The site considered here, on large ribosomal subunit protein uL13 from the Parcubacteria group, mixes lysines and arginines with nonpolar side chains and exposed strand backbone. A binder must accommodate the positive charge, cover the nonpolar surface and compensate for the water that polar groups lose on burial.

Target sequence: MPAAITRKIHVVDAAGQTVGRLASSIALILQGKNKAVYAPNRDCGDTVIIKNIRRAVFTGKKIGQKKYFHYSGYPGGMRQDLLQDLWSKNPASVFVRVVKQMLPDNTLRKKWLRRLKFEAEDLKTR

Starting minibinder, 91 residues: EEEEEEEEEEEGETEEERHYRERMEILQDFYEYELYYKERGYSLEEQLEIAKYNFLNEFVIYGEDEIKKIFGSVKSDTFLRILREYVKENQ

Computed backbone of the complex, before any changes:
């Protein structure tokens, strides 16, 4: 085996950062591509904690225009949700979807996404 | 079919064994995340609130049906009870 894999925790402040750029950098960290021990078939990525995800920004007008589709379970029902509605309800889940789209579709993707965590908005110093 | 032998397949692993393994992997990832907050003075209850917030993302990763199979329920209260026990056992 190469050197032992050591996982670090990265705390990243999303405030004022564009979602697309942030997601790209997070995807690299989750895959461990920033590490010397990187190999495509090894799970060497780090944990990422995102602060202030609701304060990240979309470039252009995507937030008002982009729609997500999911099956509602009703006969004949394909449901779509506007990105801005999903973002207002749970921005973390939207960001996970964005990062998922930037990760290779392989057996490690779930492991990488599990290490993407978010600080709760009401978490204050106590 | 293609849906999720993805992480690893072991000879002789039943579906129940796979879900148990996945449960333990998810709990370990949450536990390591909770240690970060424990080291910064957050109580176990505060740690569990943070975990509750993040549990919703597992539905994006796995889907509702798989989460129900892995934890026996889609409810966050069930997950938090299981996580609390896991944290206490690994202190």
């Amino acid at each position: 085996m190469p050197a032992a894999i050591t996982r670090k925790i990265h705390v990243v402040d999303a405030a004022g950062q564009t979602v697309g750029r942030l997601a790209s950098s997070i995807a690299l960290i989750l895959q461990g591509k920033n590490k010397a021990v990187y190999a495509p078939n090894r799970d060497c990525g780090d944990t990422v904690i995102i602060k202030n995800i609701r304060r990240a920004v979309f470039t252009g007008k995507k937030i008002g225009q982009k729609k997500y589709f999911h099956y509602s379970g009703y006969p004949g029902g394909m449901r779509q949700d506007l990105l801005q509605d999903l973002w207002s309800k749970n921005p973390a889940s939207v960001f996970v979807r964005v990062v998922k789209q930037m990760l290779p579709d392989n057996t490690l993707r779930k492991k990488w996404l599990r290490r993407l965590k978010f600080e709760a908005e009401d978490l204050k110093t106590r | 079919e293609e849906e999720e032998e993805e992480e690893e397949e072991e000879e002789g692993e039943t579906e129940e064994e796979r879900h148990y393994r996945e449960r333990m992997e998810i709990l370990q990832d949450f536990y390591e995340y909770e240690l970060y907050y424990k080291e910064r003075g957050y109580s176990l209850e505060e740690q569990l609130e943070i975990a509750k917030y993040n549990f919703l993302n597992e539905f994006v990763i796995y889907g509702e049906d798989e989460i129900k199979k892995i934890f026996g329920s889609v409810k966050s209260d069930t997950f938090l009870r299981i996580l609390r026990e896991y944290v206490k056992e690994n202190q």

The binder meets the site mainly through its second and third helices. Every structure and binding outcome below comes from computation, not from experiment. Each mutant is compared with the working design, the best sequence up to that point.

## Mutant 1: E4R and I61V

The binder mutations E4R and I61V together are predicted to weaken binding. In helix 3, I61 rests against target K110, L113 and R114, whereas valine, one carbon smaller, no longer reaches R114. Position 4 in helix 1 makes no lasting contact in either form, so the lost packing is the likelier cause, although it is not tested alone.

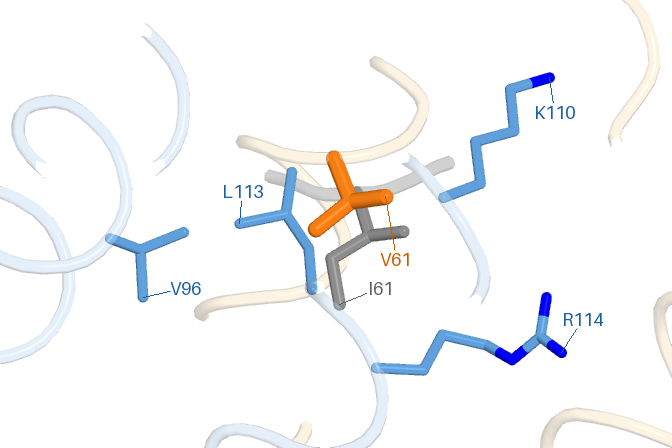
I61V with target V96, K110, L113 and R114, showing the old side chain in gray, the new one in orange and target residues in blue. Only one of the repeated predictions is pictured each time, with dashes for its possible hydrogen bonds; the discussion ignores those that don't recur across predictions.

## Mutant 2: Y36L and Y42M

Y36L with Y42M ranks worse. The ring of Y36, in helix 2, spans a nonpolar patch formed by target I9, V11 and I49, of which leucine reaches only I9. In the following loop, methionine loses the contact that Y42 makes with target L123. Either loss of nonpolar coverage could contribute.

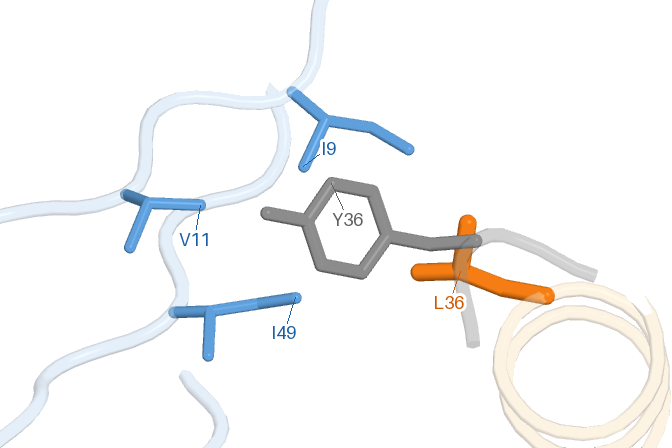
Y36L with target I9, V11 and I49.

## Mutant 3: E5M and Y62A

Combining E5M and Y62A leaves predicted binding about the same. Y62, in helix 3, lies against target K110 and R114 and hydrogen-bonds to the latter, while alanine only grazes them. Target R114 trades its salt bridges to binder E25 and D29 for one to E58, and E25 pairs with target K111, a rearrangement that may offset the missing ring. Position 5 has no stable contact before or after, and neither mutation is kept.

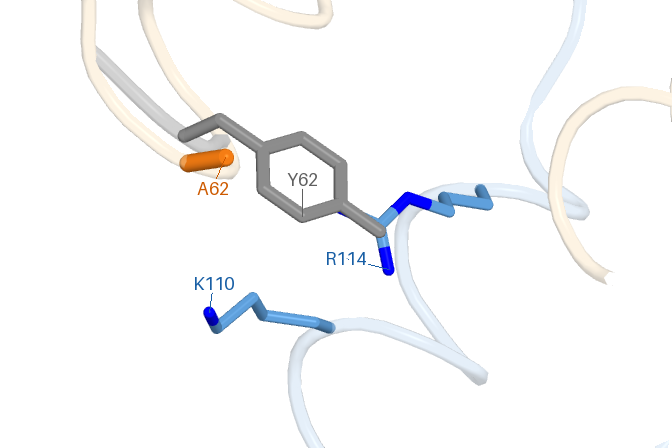
Y62A with target K110 and R114.

## Mutant 4: F30E and Y36M

F30E and Y36M, both in helix 2, are predicted to destabilize the complex greatly. Glutamate replaces the packing of F30 against target K117 with a salt bridge, and M36 retains only I49 of the target's nonpolar patch. The binder shifts, and N54 loses its hydrogen bond to the backbone of target F118 as binder Y37 gains one. The new polar contacts apparently cannot replace the two rings, whose separate contributions remain unresolved.

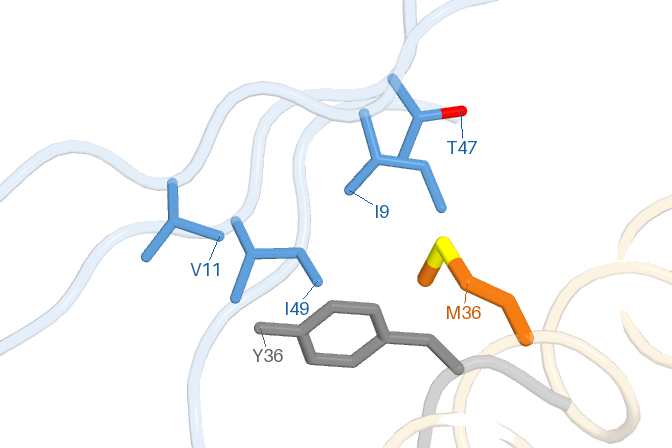
Y36M with target I9, V11, T47 and I49.

## Mutant 5: E6Q

E6Q ranks level with the working design and is not adopted. It removes a charge from helix 1, at a position where neither side chain engages the target consistently.

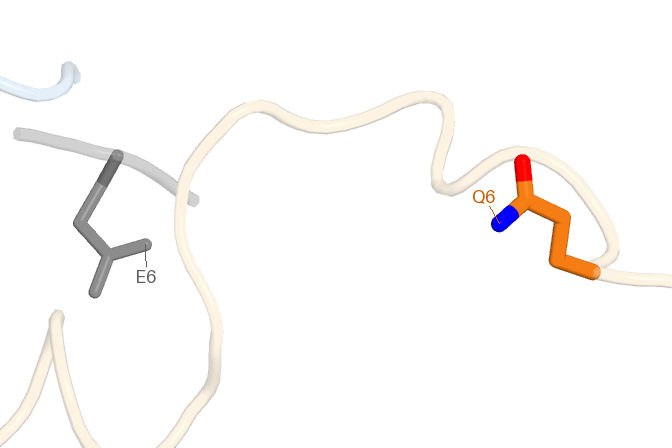
E6Q, with the old binder superposed on the new pose and no target residue near enough to draw.

## Mutant 6: N54R

N54R comes out far behind in the prediction. From helix 3, N54 lies against target K117 and hydrogen-bonds to the backbone of target F118. Arginine reaches target L123, but gives up that bond and brings a positive charge near K117. The binder moves, and its F30, Y33 and Y36 lose contacts with target K117, F118 and V11, respectively. Repulsion and the lost backbone bond plausibly both contribute.

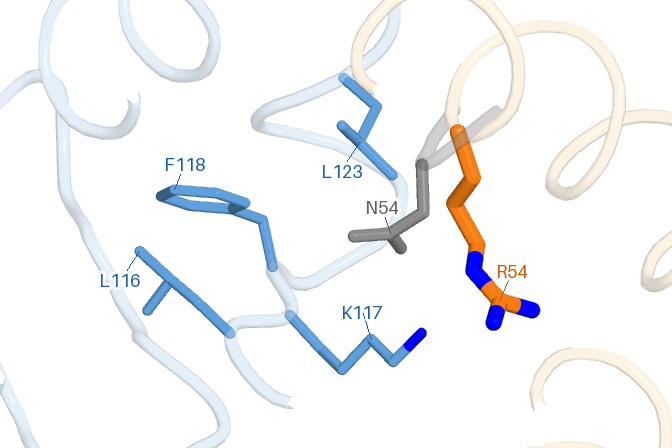
N54R with target L116, K117, F118 and L123.

## Mutant 7: N54D

N54D is computed to be strongly unfavorable. Aspartate forms a salt bridge with target K117 and touches L123, yet the bond to the target F118 backbone disappears, as does the packing of binder F30 against K117. Aspartate resembles asparagine in size but lacks its hydrogen-bond donor. Since both charges fare poorly here, the neutral amide appears to matter more than charge pairing.

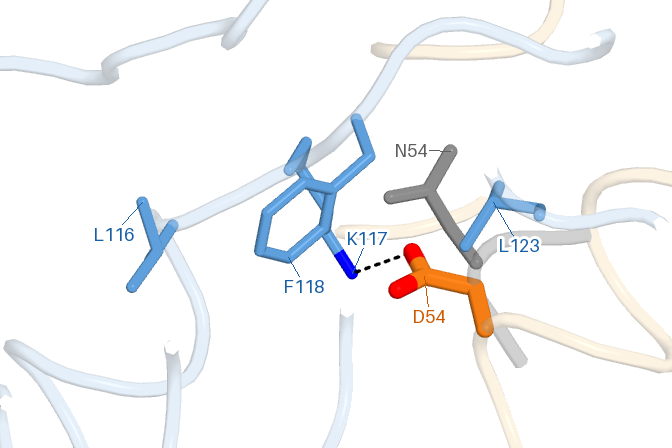
N54D with target L116, K117, F118 and L123.

## Mutant 8: E6Y and I26D

With E6Y and I26D, the design ranks far worse. In the working design, I26 of helix 2 leans on target R114, while E6 has no persistent partner. The mutant cannot be placed reliably on the target, so no new contacts explain the result. Loss of the nonpolar surface at position 26 is a reasonable suspicion, but E6Y cannot be excluded.

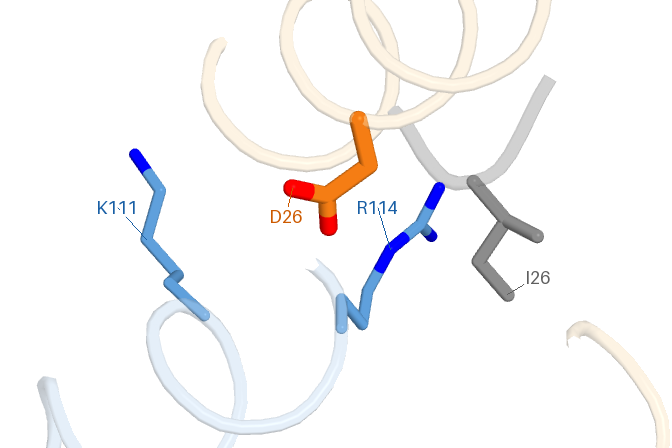
I26D with target K111 and R114.

## Mutant 9: N54K and Y62S

N54K paired with Y62S is predicted to weaken binding. Lysine sets a like charge beside target K117 and loses the bond to the F118 backbone, while serine keeps a hydrogen bond to target R114 without the ring's packing. The pose changes and salt bridges rearrange. The two effects cannot be separated, but all three replacements of N54 lose both the backbone bond and the contact of binder F30 with target K117.

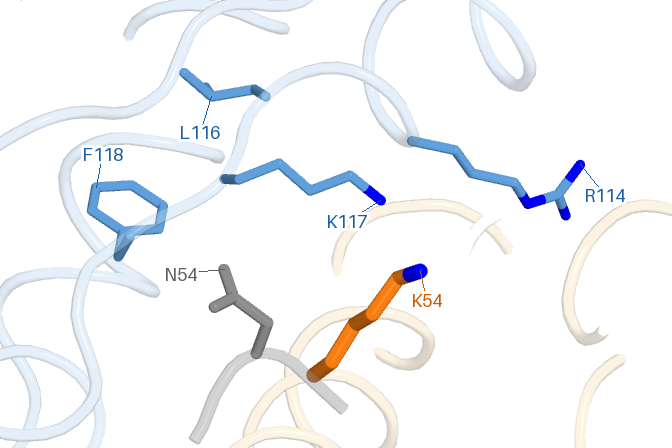
N54K with target R114, L116, K117 and F118.

## Mutant 10: D29Q and F30S

For D29Q with F30S, the prediction is a large destabilization of the complex. In helix 2, D29 forms salt bridges with target R114 and R115, whereas neutral glutamine offers only packing and a hydrogen bond to R114. The small serine loses the contact of F30 with target K117. Charge pairing and nonpolar cover are thus removed together, and either may underlie the decline.

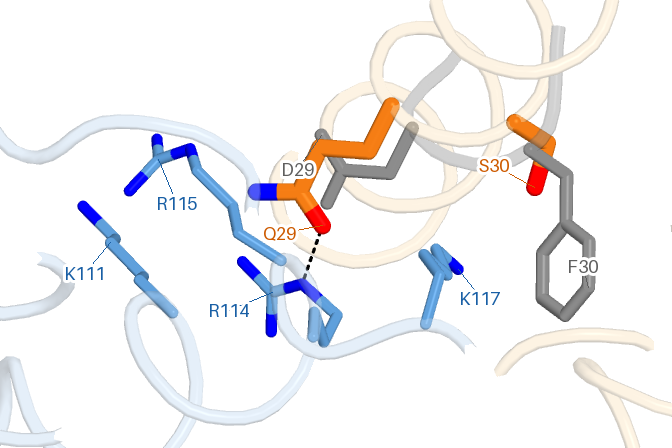
D29Q and F30S with target K111, R114, R115 and K117.

## Mutant 11: Y33F

Y33F is predicted to strengthen binding and enters the working design. This helix 2 ring still lies against target I49 and K117, but without the hydroxyl it no longer hydrogen-bonds to the backbone of target F118. The contacts alone do not explain the gain. One possibility is that the bond does not repay the cost of stripping water from the hydroxyl.

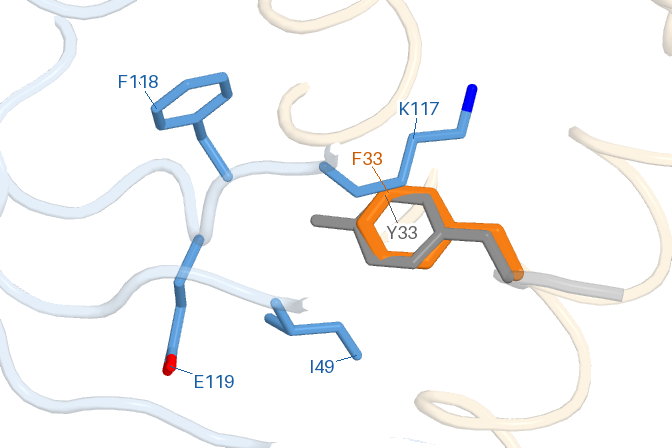
Y33F with target I49, K117, F118 and E119.

## Mutant 12: L56P

L56P ranks far worse than the working design, which now carries Y33F. L56 only brushes target N90, and the mutant yields no dependable model of the complex. Proline lacks the backbone NH needed for helical hydrogen bonding, so it probably distorts helix 3, which presents much of the interface.

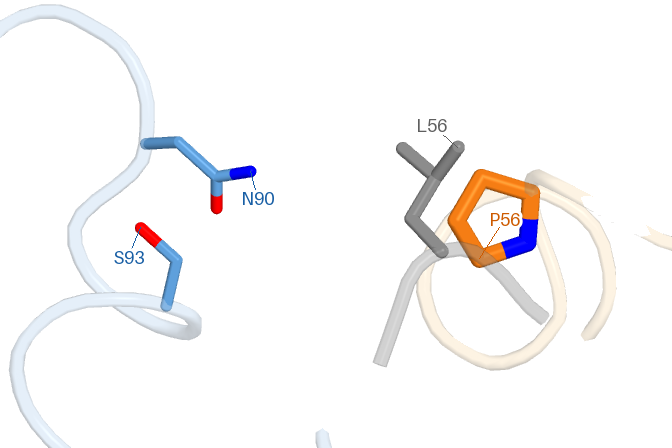
L56P with target N90 and S93.

## Mutant 13: E22L and I50L

E22L with I50L comes out ahead in the prediction, and both are carried forward. In helix 3 of the working design, I50 only skims target F118 and A120, whereas leucine settles against target E119, A120 and L123. Binder Y37 also gains packing with target I49 and L123 and a hydrogen bond to E119, while binder Y53 and V60 lose contacts with target A92 and K100, respectively.

Position 22, in helix 2, merely exchanges a marginal contact with target K110 for one with R114. Leucine's branching may therefore fit the target loop better at position 50, although neither mutation is tested alone.

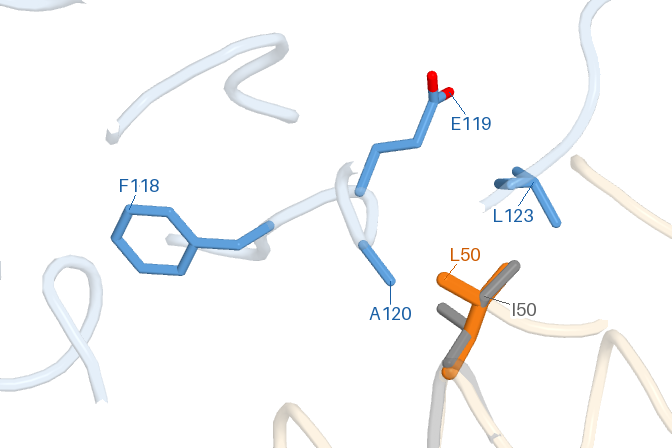
I50L with target F118, E119, A120 and L123.

## Mutant 14: E2T and G41R

E2T and G41R are computed to be roughly neutral and are not retained. Position 2 in helix 1 has no regular partner in either form. Loop residue G41 lightly touches target R126, and arginine finds no lasting contact in its place.

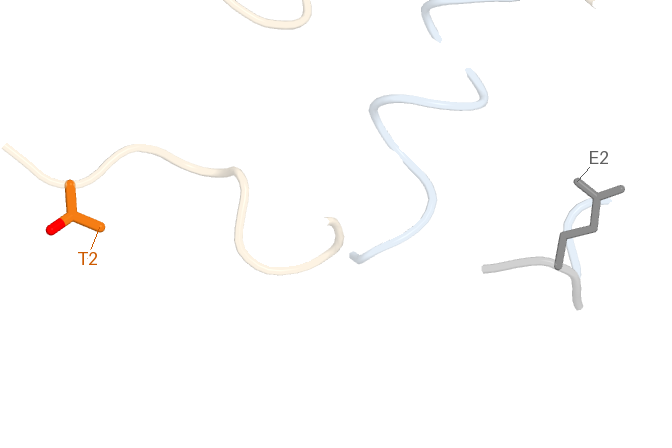
E2T, with the old binder superposed on the new pose and no target residue within drawing range.

## Mutant 15: E5D

E5D makes no appreciable difference to predicted binding, so the working design stands. Unlike E5, which has no stable contact, this helix 1 aspartate forms salt bridges with target K100 and R109 and lies against K110. Binder E6 also meets target T107. However, D5 sits near target D105, and repulsion or the cost of desolvation may cancel these gains.

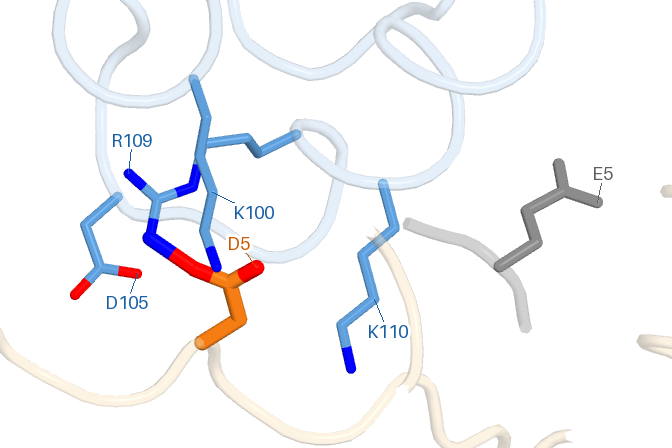
E5D with target K100, D105, R109 and K110, the old binder superposed on the new pose.

## Mutant 16: E1Y

E1Y ranks about the same and is not kept. Neither residue at the binder's N terminus holds a contact with the target. Binder E3 and R21 approach like charges on target D105 and K111, respectively, without evident penalty.

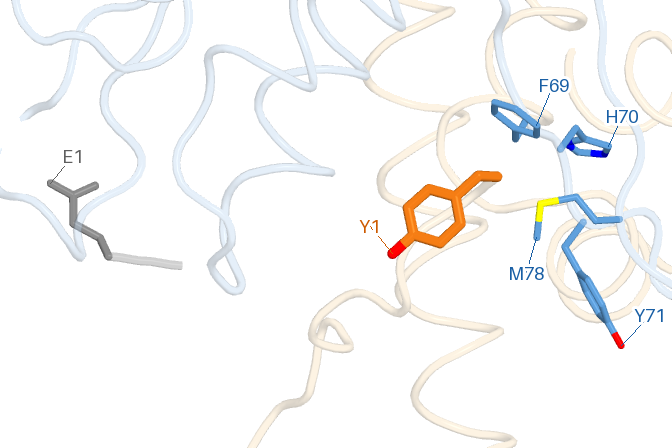
E1Y with target F69, H70, Y71 and M78, the old binder superposed on the new pose.

## The final design and what the predictions favor

The best design carries E22L, Y33F and I50L. It ranks far better than the start, and its interface is predicted with confidence.

Final sequence: EEEEEEEEEEEGETEEERHYRLRMEILQDFYEFELYYKERGYSLEEQLELAKYNFLNEFVIYGEDEIKKIFGSVKSDTFLRILREYVKENQ

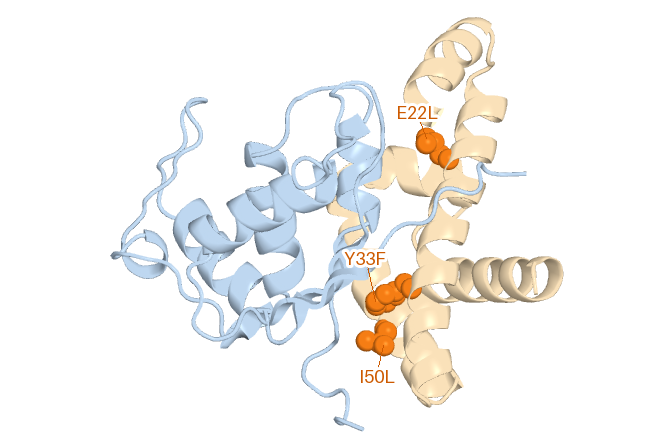
The whole final complex, with the target in pale blue, the binder in pale orange and side chains that differ from the start as orange spheres.

On binder helix 2, the predictions favor aromatic cover: F30 against target K117, F33 rather than tyrosine against I49 and K117, and Y36 across I9, V11 and I49. Binder E25 and D29 supply negative charge to target R114, with nonpolar I26 alongside. Binder Y37, Y42 and L50 gather around target L123, and binder E46 pairs with target R126. On helix 3, the clearest preference is for a neutral asparagine at position 54, bonded to the backbone of target F118. Binder Y53, N57, V60 and I61 extend the packing, while Y62 appears more replaceable. Of these preferences, only those at positions 33 and 54 rest on single mutations.

The predictions disfavor either charge at position 54, proline within helix 3, and combinations that strip nonpolar cover from positions 26, 30, 36 or 61. Mutations near the N terminus bring no predicted gain, and a new salt bridge is a poor trade here when it costs packing or the backbone hydrogen bond of N54.